A site that joins an exposed β-strand edge to the flank of a helix poses a mixed chemical problem. The strand offers backbone groups that need precisely aligned hydrogen-bond partners, while the surface beside it intermingles hydrophobic, polar and charged side chains. Here the site belongs to a STAS domain-containing protein from Pirellulaceae, and the binder is a nanobody. All structures and effects on binding described here are inferred by computation, not measured.

The target sequence is: MVNILRKREVTVIEFGNEYDSLDETNLGKTSQQLIEVAKHADPPLVIFDLTSTRYFGSYFIQFLIRTWKLVKKRNGRLVLVGLDDPCLSVLRRSKIDSLWERFATTDEAVANLLGEAS

The starting nanobody is: EVQLVESGGGVVQPGGSLRLSCAASGFTFSDYIMYWYRQAAGIERELIASITSSGLKLYVDSVKGRFTISRDNSENTMYLQMNSLRAEDTGLYYCARPRPSGSSIVFGGPRDMDYWGQGTLVTVSS

Folding the sequences together gives this model.
Amino acid sequence: MVNILRKREVTVIEFGNEYDSLDETNLGKTSQQLIEVAKHADPPLVIFDLTSTRYFGSYFIQFLIRTWKLVKKRNGRLVLVGLDDPCLSVLRRSKIDSLWERFATTDEAVANLLGEAS
Amino acid sequence: EVQLVESGGGVVQPGGSLRLSCAASGFTFSDYIMYWYRQAAGIERELIASITSSGLKLYVDSVKGRFTISRDNSENTMYLQMNSLRAEDTGLYYCARPRPSGSSIVFGGPRDMDYWGQGTLVTVSS
């Protein structure tokens, strides 16, 4: 289950705990709707909350990159929250781990995105 | 003709629960993202929650964890389950449908809506 939360001015996409794997089966047509959410987020400040995510593969990596580029085109930022060590290792093996800022919690990410002292 | 009819409002004590319904007719309900708005006295209508045709849900921070939006496309009805109600939740609750050309999937403002219900009043008071 995926939920969208508006936290202050920031758009948070929460990947729920019903799915510990982010693949085509679990994201399917929801991924296209999420791309539209990120594309039209105003301000273009987006968090992917991956706290409940235990695995992702090439489908999610492509989805993440596509979404990030759409936000970036609007001079926005997309950041990751709650990334566990196995998932971080996937990004590192693909040599893309440095593309996104990472935070432990949504509150830390929101504060950073809004320019507040960390 | 498009109609949206809210029901389920009432008077409850703080901490109480209510379930609102929005009965839709006159259009293909399953094709549309649907919205709940609320309006407190002297304030503009504010977005509370929205739900897409596939069930993707949006909430504003002030209601996250207390309110649950849902829909039943076979009954052309959207719902808002409101738990842990607070005095600041008092207001007139509207359902709304966006313009067919709307690409504002989850952050639509009042100007993006082409139809509104009449509203159902929720009063949270001791």

Numbering runs sequentially along each chain, without an antibody scheme. In the starting model, binder residues Lys57 and Tyr59 in the CDR2 loop and Asp61 in the framework pair with the target strand through their backbones. Earlier CDR2 residues and the CDR3 loop reach the target helix.

The first mutant combines Ser54Leu in CDR2 with Ile105Tyr and Phe107Asp in CDR3, and is predicted to be damaging. Originally, Ser54 hydrogen-bonds to target Gln33, Ile105 rests against target Glu36, and Phe107 lies on target Arg6, Thr11 and Ala41. The mutant cannot be placed reliably on the target, so its contacts are unknown, and no single swap can be blamed.

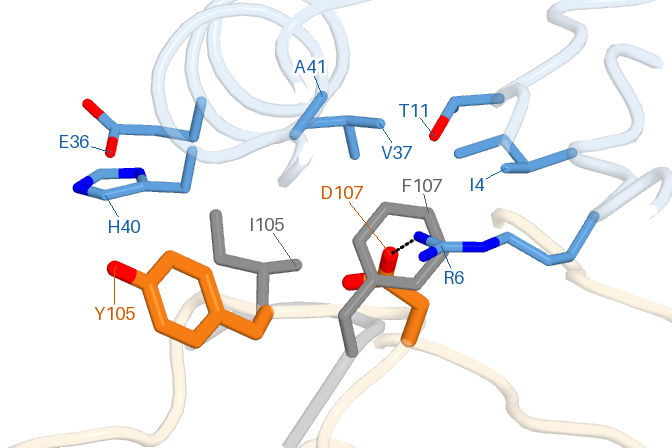
Ile105Tyr and Phe107Asp are shown with old side chains in gray, new ones in orange, and target residues including Arg6, Glu36 and His40 in blue. Throughout, dashed lines are the polar contacts of just the one model drawn; the description keeps to bonds found in a majority of the models.

Ile105Leu, made alone, is predicted to be tolerated, with essentially no change. The side chain's contact shifts from target Glu36 to His40, one helical turn along. These isomers apparently trade one modest contact for another, and the starting design stays in place.

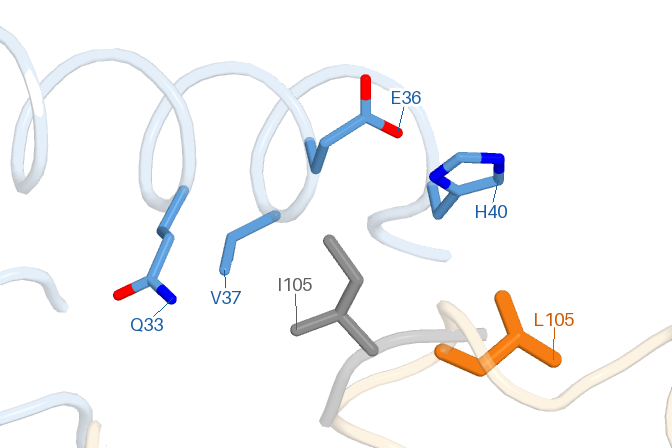
Ile105Leu is shown beside target Gln33, Glu36, Val37 and His40.

Together, Ser53Asn, Ile105Asn and Phe107Tyr are predicted to be advantageous. In CDR2, Ser53 only grazes target Gln33, whereas the longer Asn53 hydrogen-bonds to it. Asn105 meets target His40 instead of Glu36. Tyr107 keeps a ring against target Arg6 and Thr11, exchanges Ala41 for Val37, and adds a hydrogen bond to Thr11, although binder Val106 loses its own contact with target Val37. The credit cannot yet be divided, and all three swaps enter the best design so far.

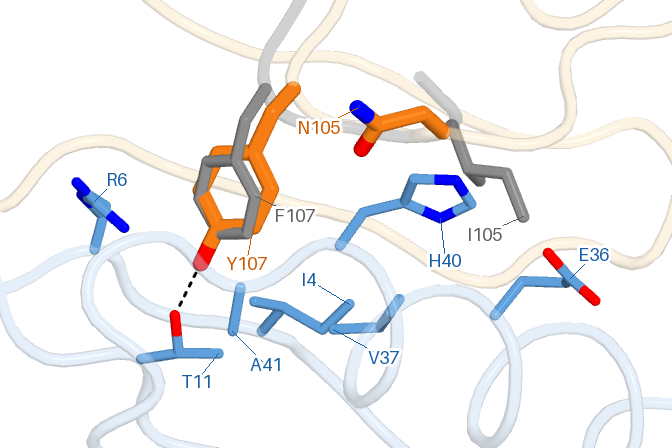
Phe107Tyr and Ile105Asn appear with target residues including Arg6, Thr11, Val37 and His40.

The CDR2 swap Lys57Asn is predicted to be severely damaging. Lys57 makes a backbone hydrogen bond with target Ile4, and the mutant has no dependable bound model. Asparagine has the same backbone groups, so that contact alone does not explain the loss. Its weaker preference for an extended strand may contribute.

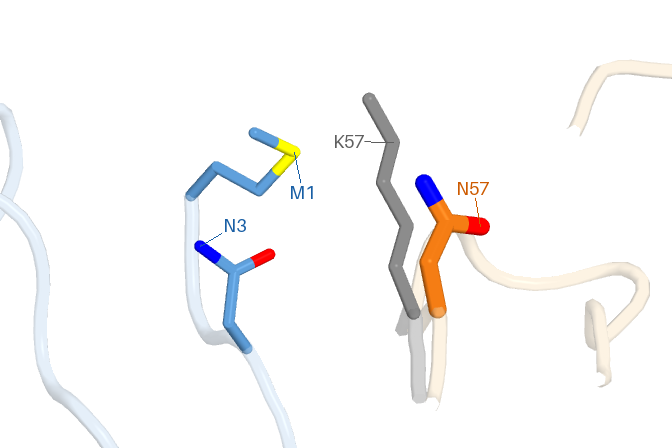
Lys57Asn is drawn near target Met1 and Asn3.

A mutant carrying Ser54Glu, Leu56Val and Leu58Trp is predicted to be highly damaging. Beforehand, Ser54 bonds to target Gln33, Leu56 nestles among target Val2, Ile4, Gln33 and Leu34, and Leu58 covers target Ile4. The new arrangement is uncertain. Shrinking one leucine and enlarging the other could spoil a close hydrophobic fit, though the added charge may also matter.

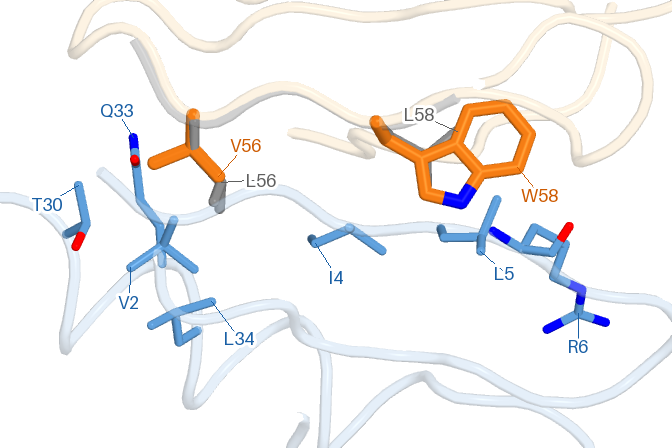
Leu56Val and Leu58Trp are laid onto the earlier design's pose, near target Val2, Ile4, Arg6 and Leu34.

On its own, Leu58Val is predicted to be strongly damaging. Leu58 presses against target Ile4, and with valine there the nanobody finds no convincing placement. Valine is also hydrophobic, but it is shorter and branches closer to the backbone, which suggests that reach and shape matter here.

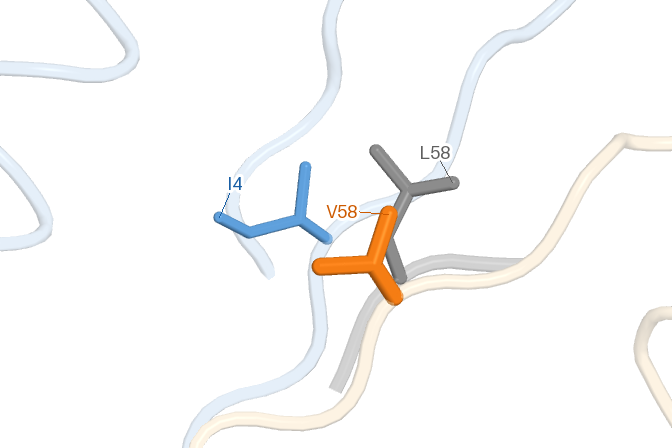
Leu58Val is shown next to target Ile4.

For Leu58Ser, the predicted effect is again very damaging. A small polar group replaces the hydrocarbon that met target Ile4, and no trustworthy complex emerges. Serine is probably poorly suited to shielding that isoleucine from water, and Leu58 is retained.

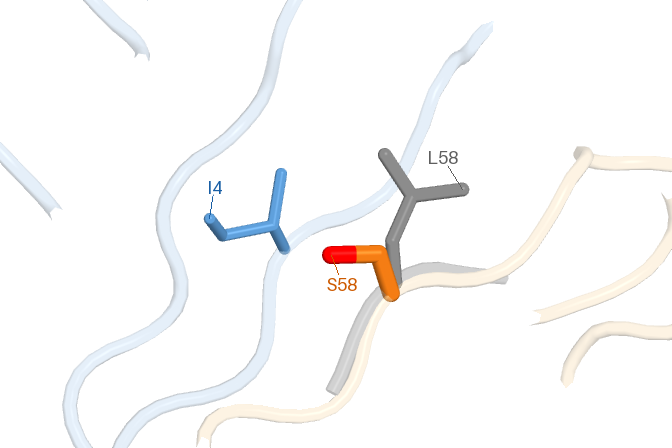
Leu58Ser is shown next to target Ile4.

Asn53Ser, which restores the starting residue, is predicted to be damaging. It removes the amide that hydrogen-bonds to target Gln33 and leaves the binding geometry unresolved. Undoing one member of a group is a useful way to assign credit: this result indicates that Asn53 contributes to the earlier triple swap, so it stays.

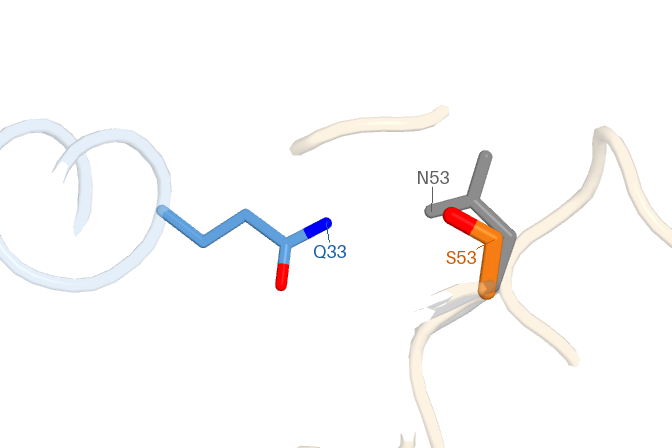
Asn53Ser appears alongside target Gln33.

In CDR3, Asn105Leu is predicted to be advantageous. Both side chains lie against target His40, but leucine offers the ring a more hydrophobic surface. The neighbouring binder residue Val106 also gains contacts with target Ile4 and Val37, so part of the benefit may come from how the loop settles. Leu105 joins Asn53 and Tyr107 in the best design so far.

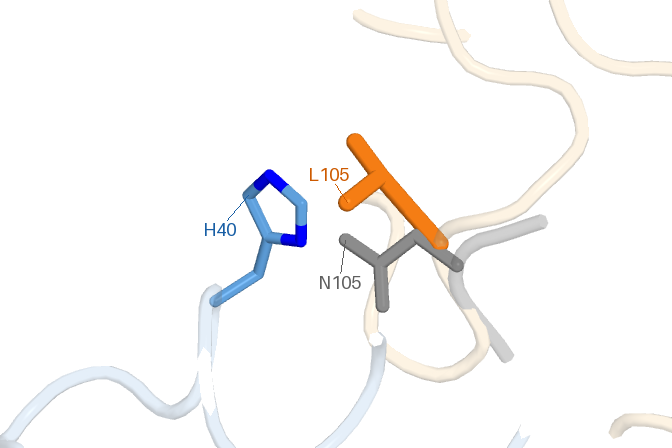
Asn105Leu is drawn with target His40.

Combining Lys57Asn, Leu58Val and Tyr107Ser is predicted to be severely damaging. Before the swaps, Lys57 and Leu58 engage target Ile4 through backbone and side chain respectively, and Tyr107 leans on target Arg6. Afterwards no contacts can be assigned with confidence. The first two swaps each carry a large penalty alone, so this mutant says little about serine at 107.

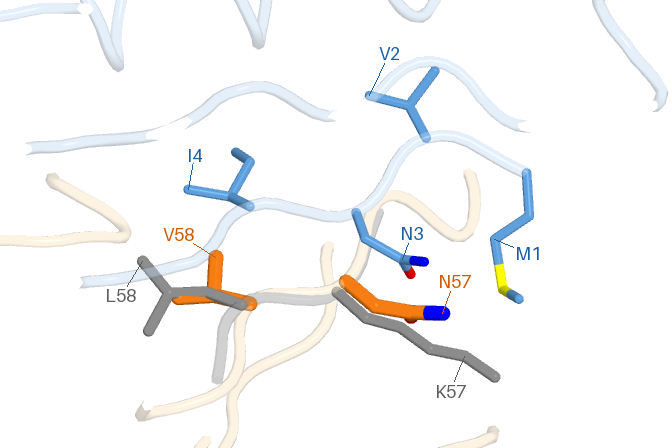
Lys57Asn and Leu58Val are shown with target Met1, Val2, Asn3 and Ile4.

Lys57Thr is predicted to be highly damaging. The backbone bond from Lys57 to target Ile4 gives way to an ill-defined complex. Threonine generally suits strands, so strand preference cannot account for both this result and that of asparagine. Both swaps remove lysine's length and positive charge, either of which might matter, but the contacts do not settle the cause.

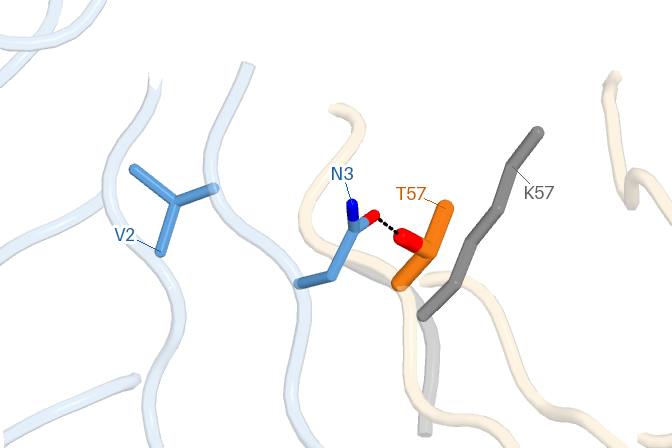
Lys57Thr appears near target Val2 and Asn3.

As a single swap, Ser54Leu is predicted to be strongly advantageous. Serine's hydrogen bond to target Gln33 is replaced by leucine packing against the same residue, while binder Val106 loses touch with target Ile4. An exposed hydrogen bond competes with water and can be worth little, so covering glutamine's methylene groups plausibly pays more. Leu54 is carried forward. Its presence in the first mutant suggests that the CDR3 swaps caused that loss, although the background differs.

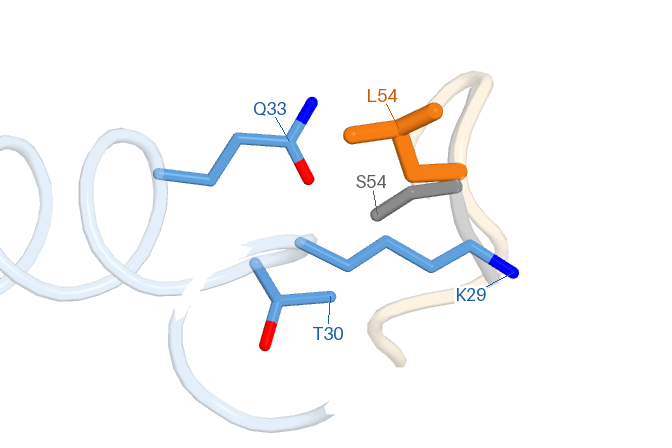
Ser54Leu is shown beside target Lys29, Thr30 and Gln33.

The set Leu56Pro, Tyr59Phe and Tyr107Ala is predicted to be very damaging. In the best design so far, Leu56 bridges the target's strand and helix, Tyr59 pairs with the backbone of target Ile4 and Arg6, and Tyr107 touches that same arginine. The mutant's position is unclear. Proline could distort the approach to the strand pairing and alanine removes a ring, but the effects cannot be separated.

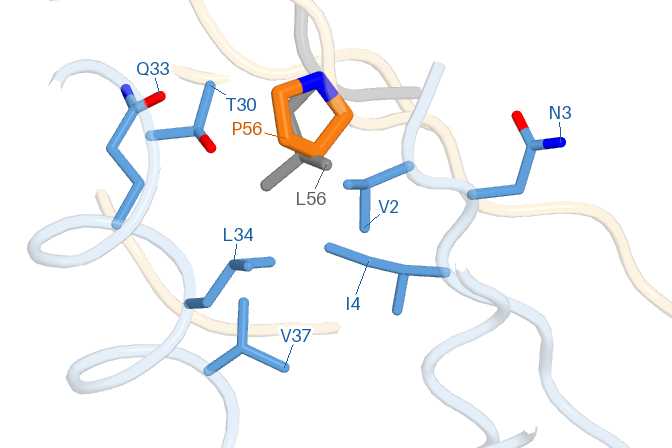
Leu56Pro is drawn among target residues including Val2, Ile4, Gln33 and Leu34.

With Asn53Arg, Leu56Ile and Leu105Pro, the predicted result is severely damaging. These swaps alter the hydrogen-bond partner of target Gln33, the leucine between target Ile4 and Leu34, and the residue on target His40. No reliable model of the new interface results. Arginine's bulk, isoleucine's branching and proline's rigidity are all possible causes.

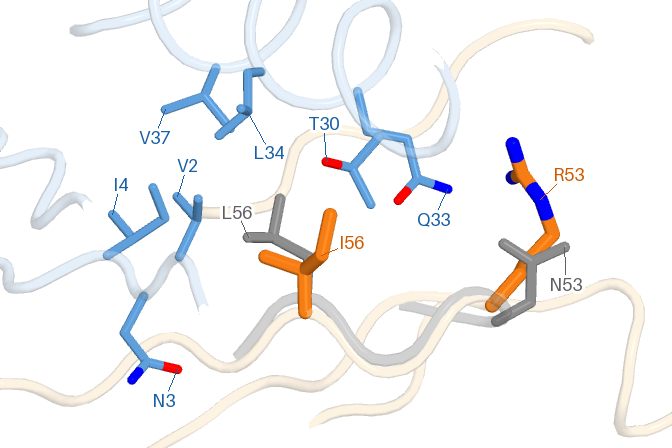
Leu56Ile and Asn53Arg are overlaid on the earlier design's pose, near target Val2, Ile4, Gln33 and Leu34.

Ser103Ile, Leu105Ser and Tyr107Asp, all in CDR3, are jointly predicted to be highly damaging. Ser103 has no persistent target contact, whereas Leu105 and Tyr107 cover target His40 and Arg6. The mutant lacks a credible bound arrangement, perhaps because two large side chains become small and polar. Aspartate might seem a natural partner for arginine, yet neither mutant containing Asp107 is favored.

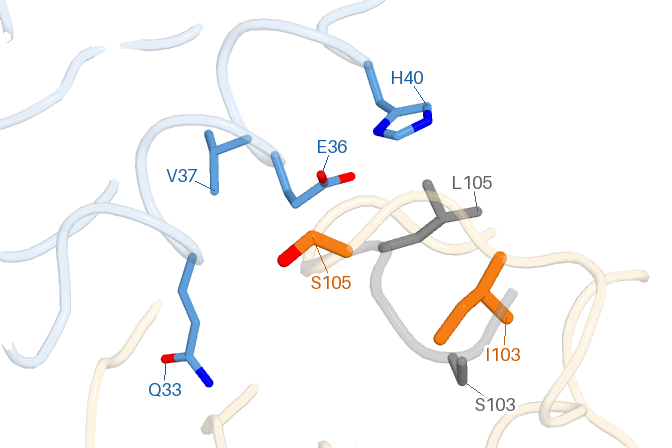
Leu105Ser and Ser103Ile are superposed on the earlier design's pose, with target Gln33, Glu36, Val37 and His40.

Leu58Val, now made in the design containing Leu54 and Leu105, is still predicted to be strongly damaging. This time the complex is interpretable, and valine touches target Ile4 as leucine does. An unchanged partner does not explain so large a penalty, but the shorter side chain may fit it less snugly.

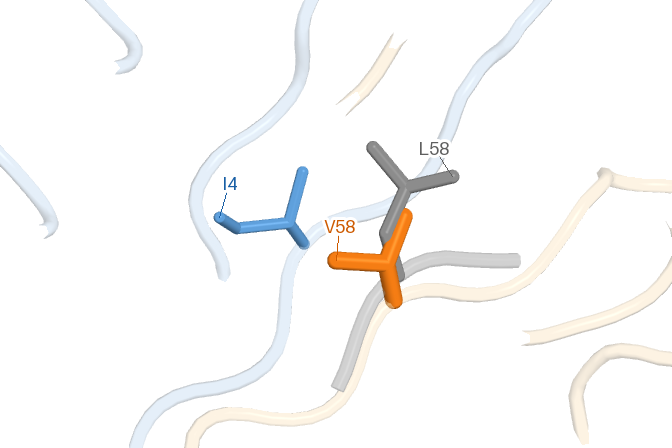
Leu58Val is drawn against target Ile4.

The aromatic swap Tyr107Trp is predicted to be damaging. Both rings rest on target Arg6, so the larger indole gains no new partner. The contacts give no clear reason for the decline, although extra bulk may be awkward here. Tyr107 is kept.

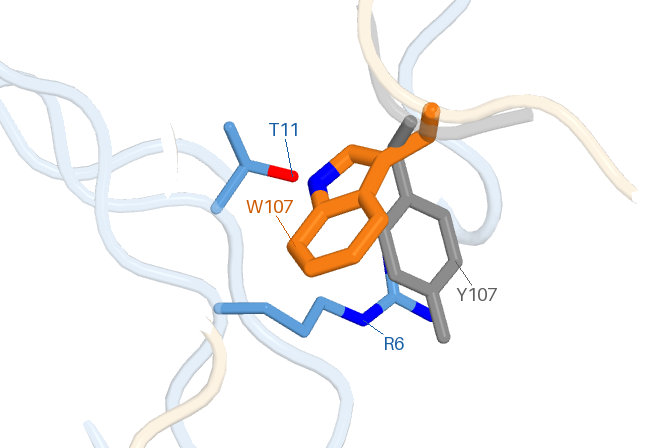
Tyr107Trp appears with target Arg6 and Thr11.

The best design overall carries Ser53Asn, Ser54Leu, Ile105Leu and Phe107Tyr. It is predicted to bind far better than the start, and its interface is modelled with confidence.

Its sequence is: EVQLVESGGGVVQPGGSLRLSCAASGFTFSDYIMYWYRQAAGIERELIASITNLGLKLYVDSVKGRFTISRDNSENTMYLQMNSLRAEDTGLYYCARPRPSGSSLVYGGPRDMDYWGQGTLVTVSS

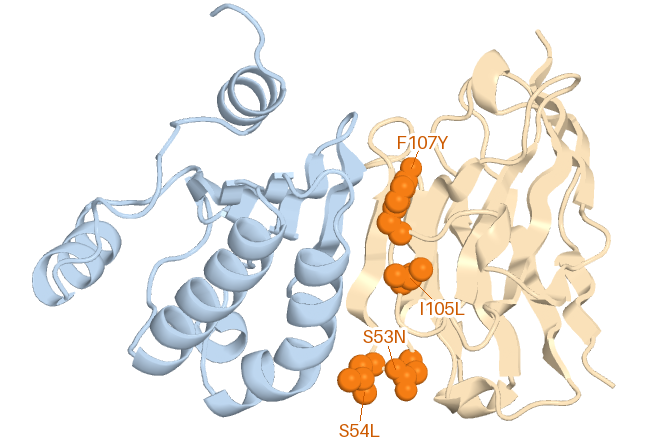
The whole final complex shows the target in pale blue and the binder in pale orange, with side chains that differ from the start as orange spheres.

The predictions favor a binder that pairs with the target's strand edge and covers the adjoining surface with well-fitted side chains. The backbones of binder Lys57, Tyr59 and Asp61 supply the pairing with target Ile4 and Arg6, supported by salt bridges from binder Asp61 to target Lys7 and binder Lys64 to target Glu14, which no swap tests. Leucine is preferred at binder position 58, against target Ile4. Binder Leu56 sits between strand and helix and also looks important, although it is only changed in combinations.

Along the helix, target Gln33 is best served by hydrogen bonds from binder Thr52 and Asn53 together with hydrophobic cover from Leu54. In CDR3, the models favor an aliphatic residue at 105 against target His40, with Val106 on target Val37 and a tyrosine-sized ring at 107 on target Arg6. They argue against replacing Lys57 with asparagine or threonine, shortening Leu58, or enlarging Tyr107 to tryptophan. Less directly, they also discourage proline at 56 or 105 and small or acidic residues at 107.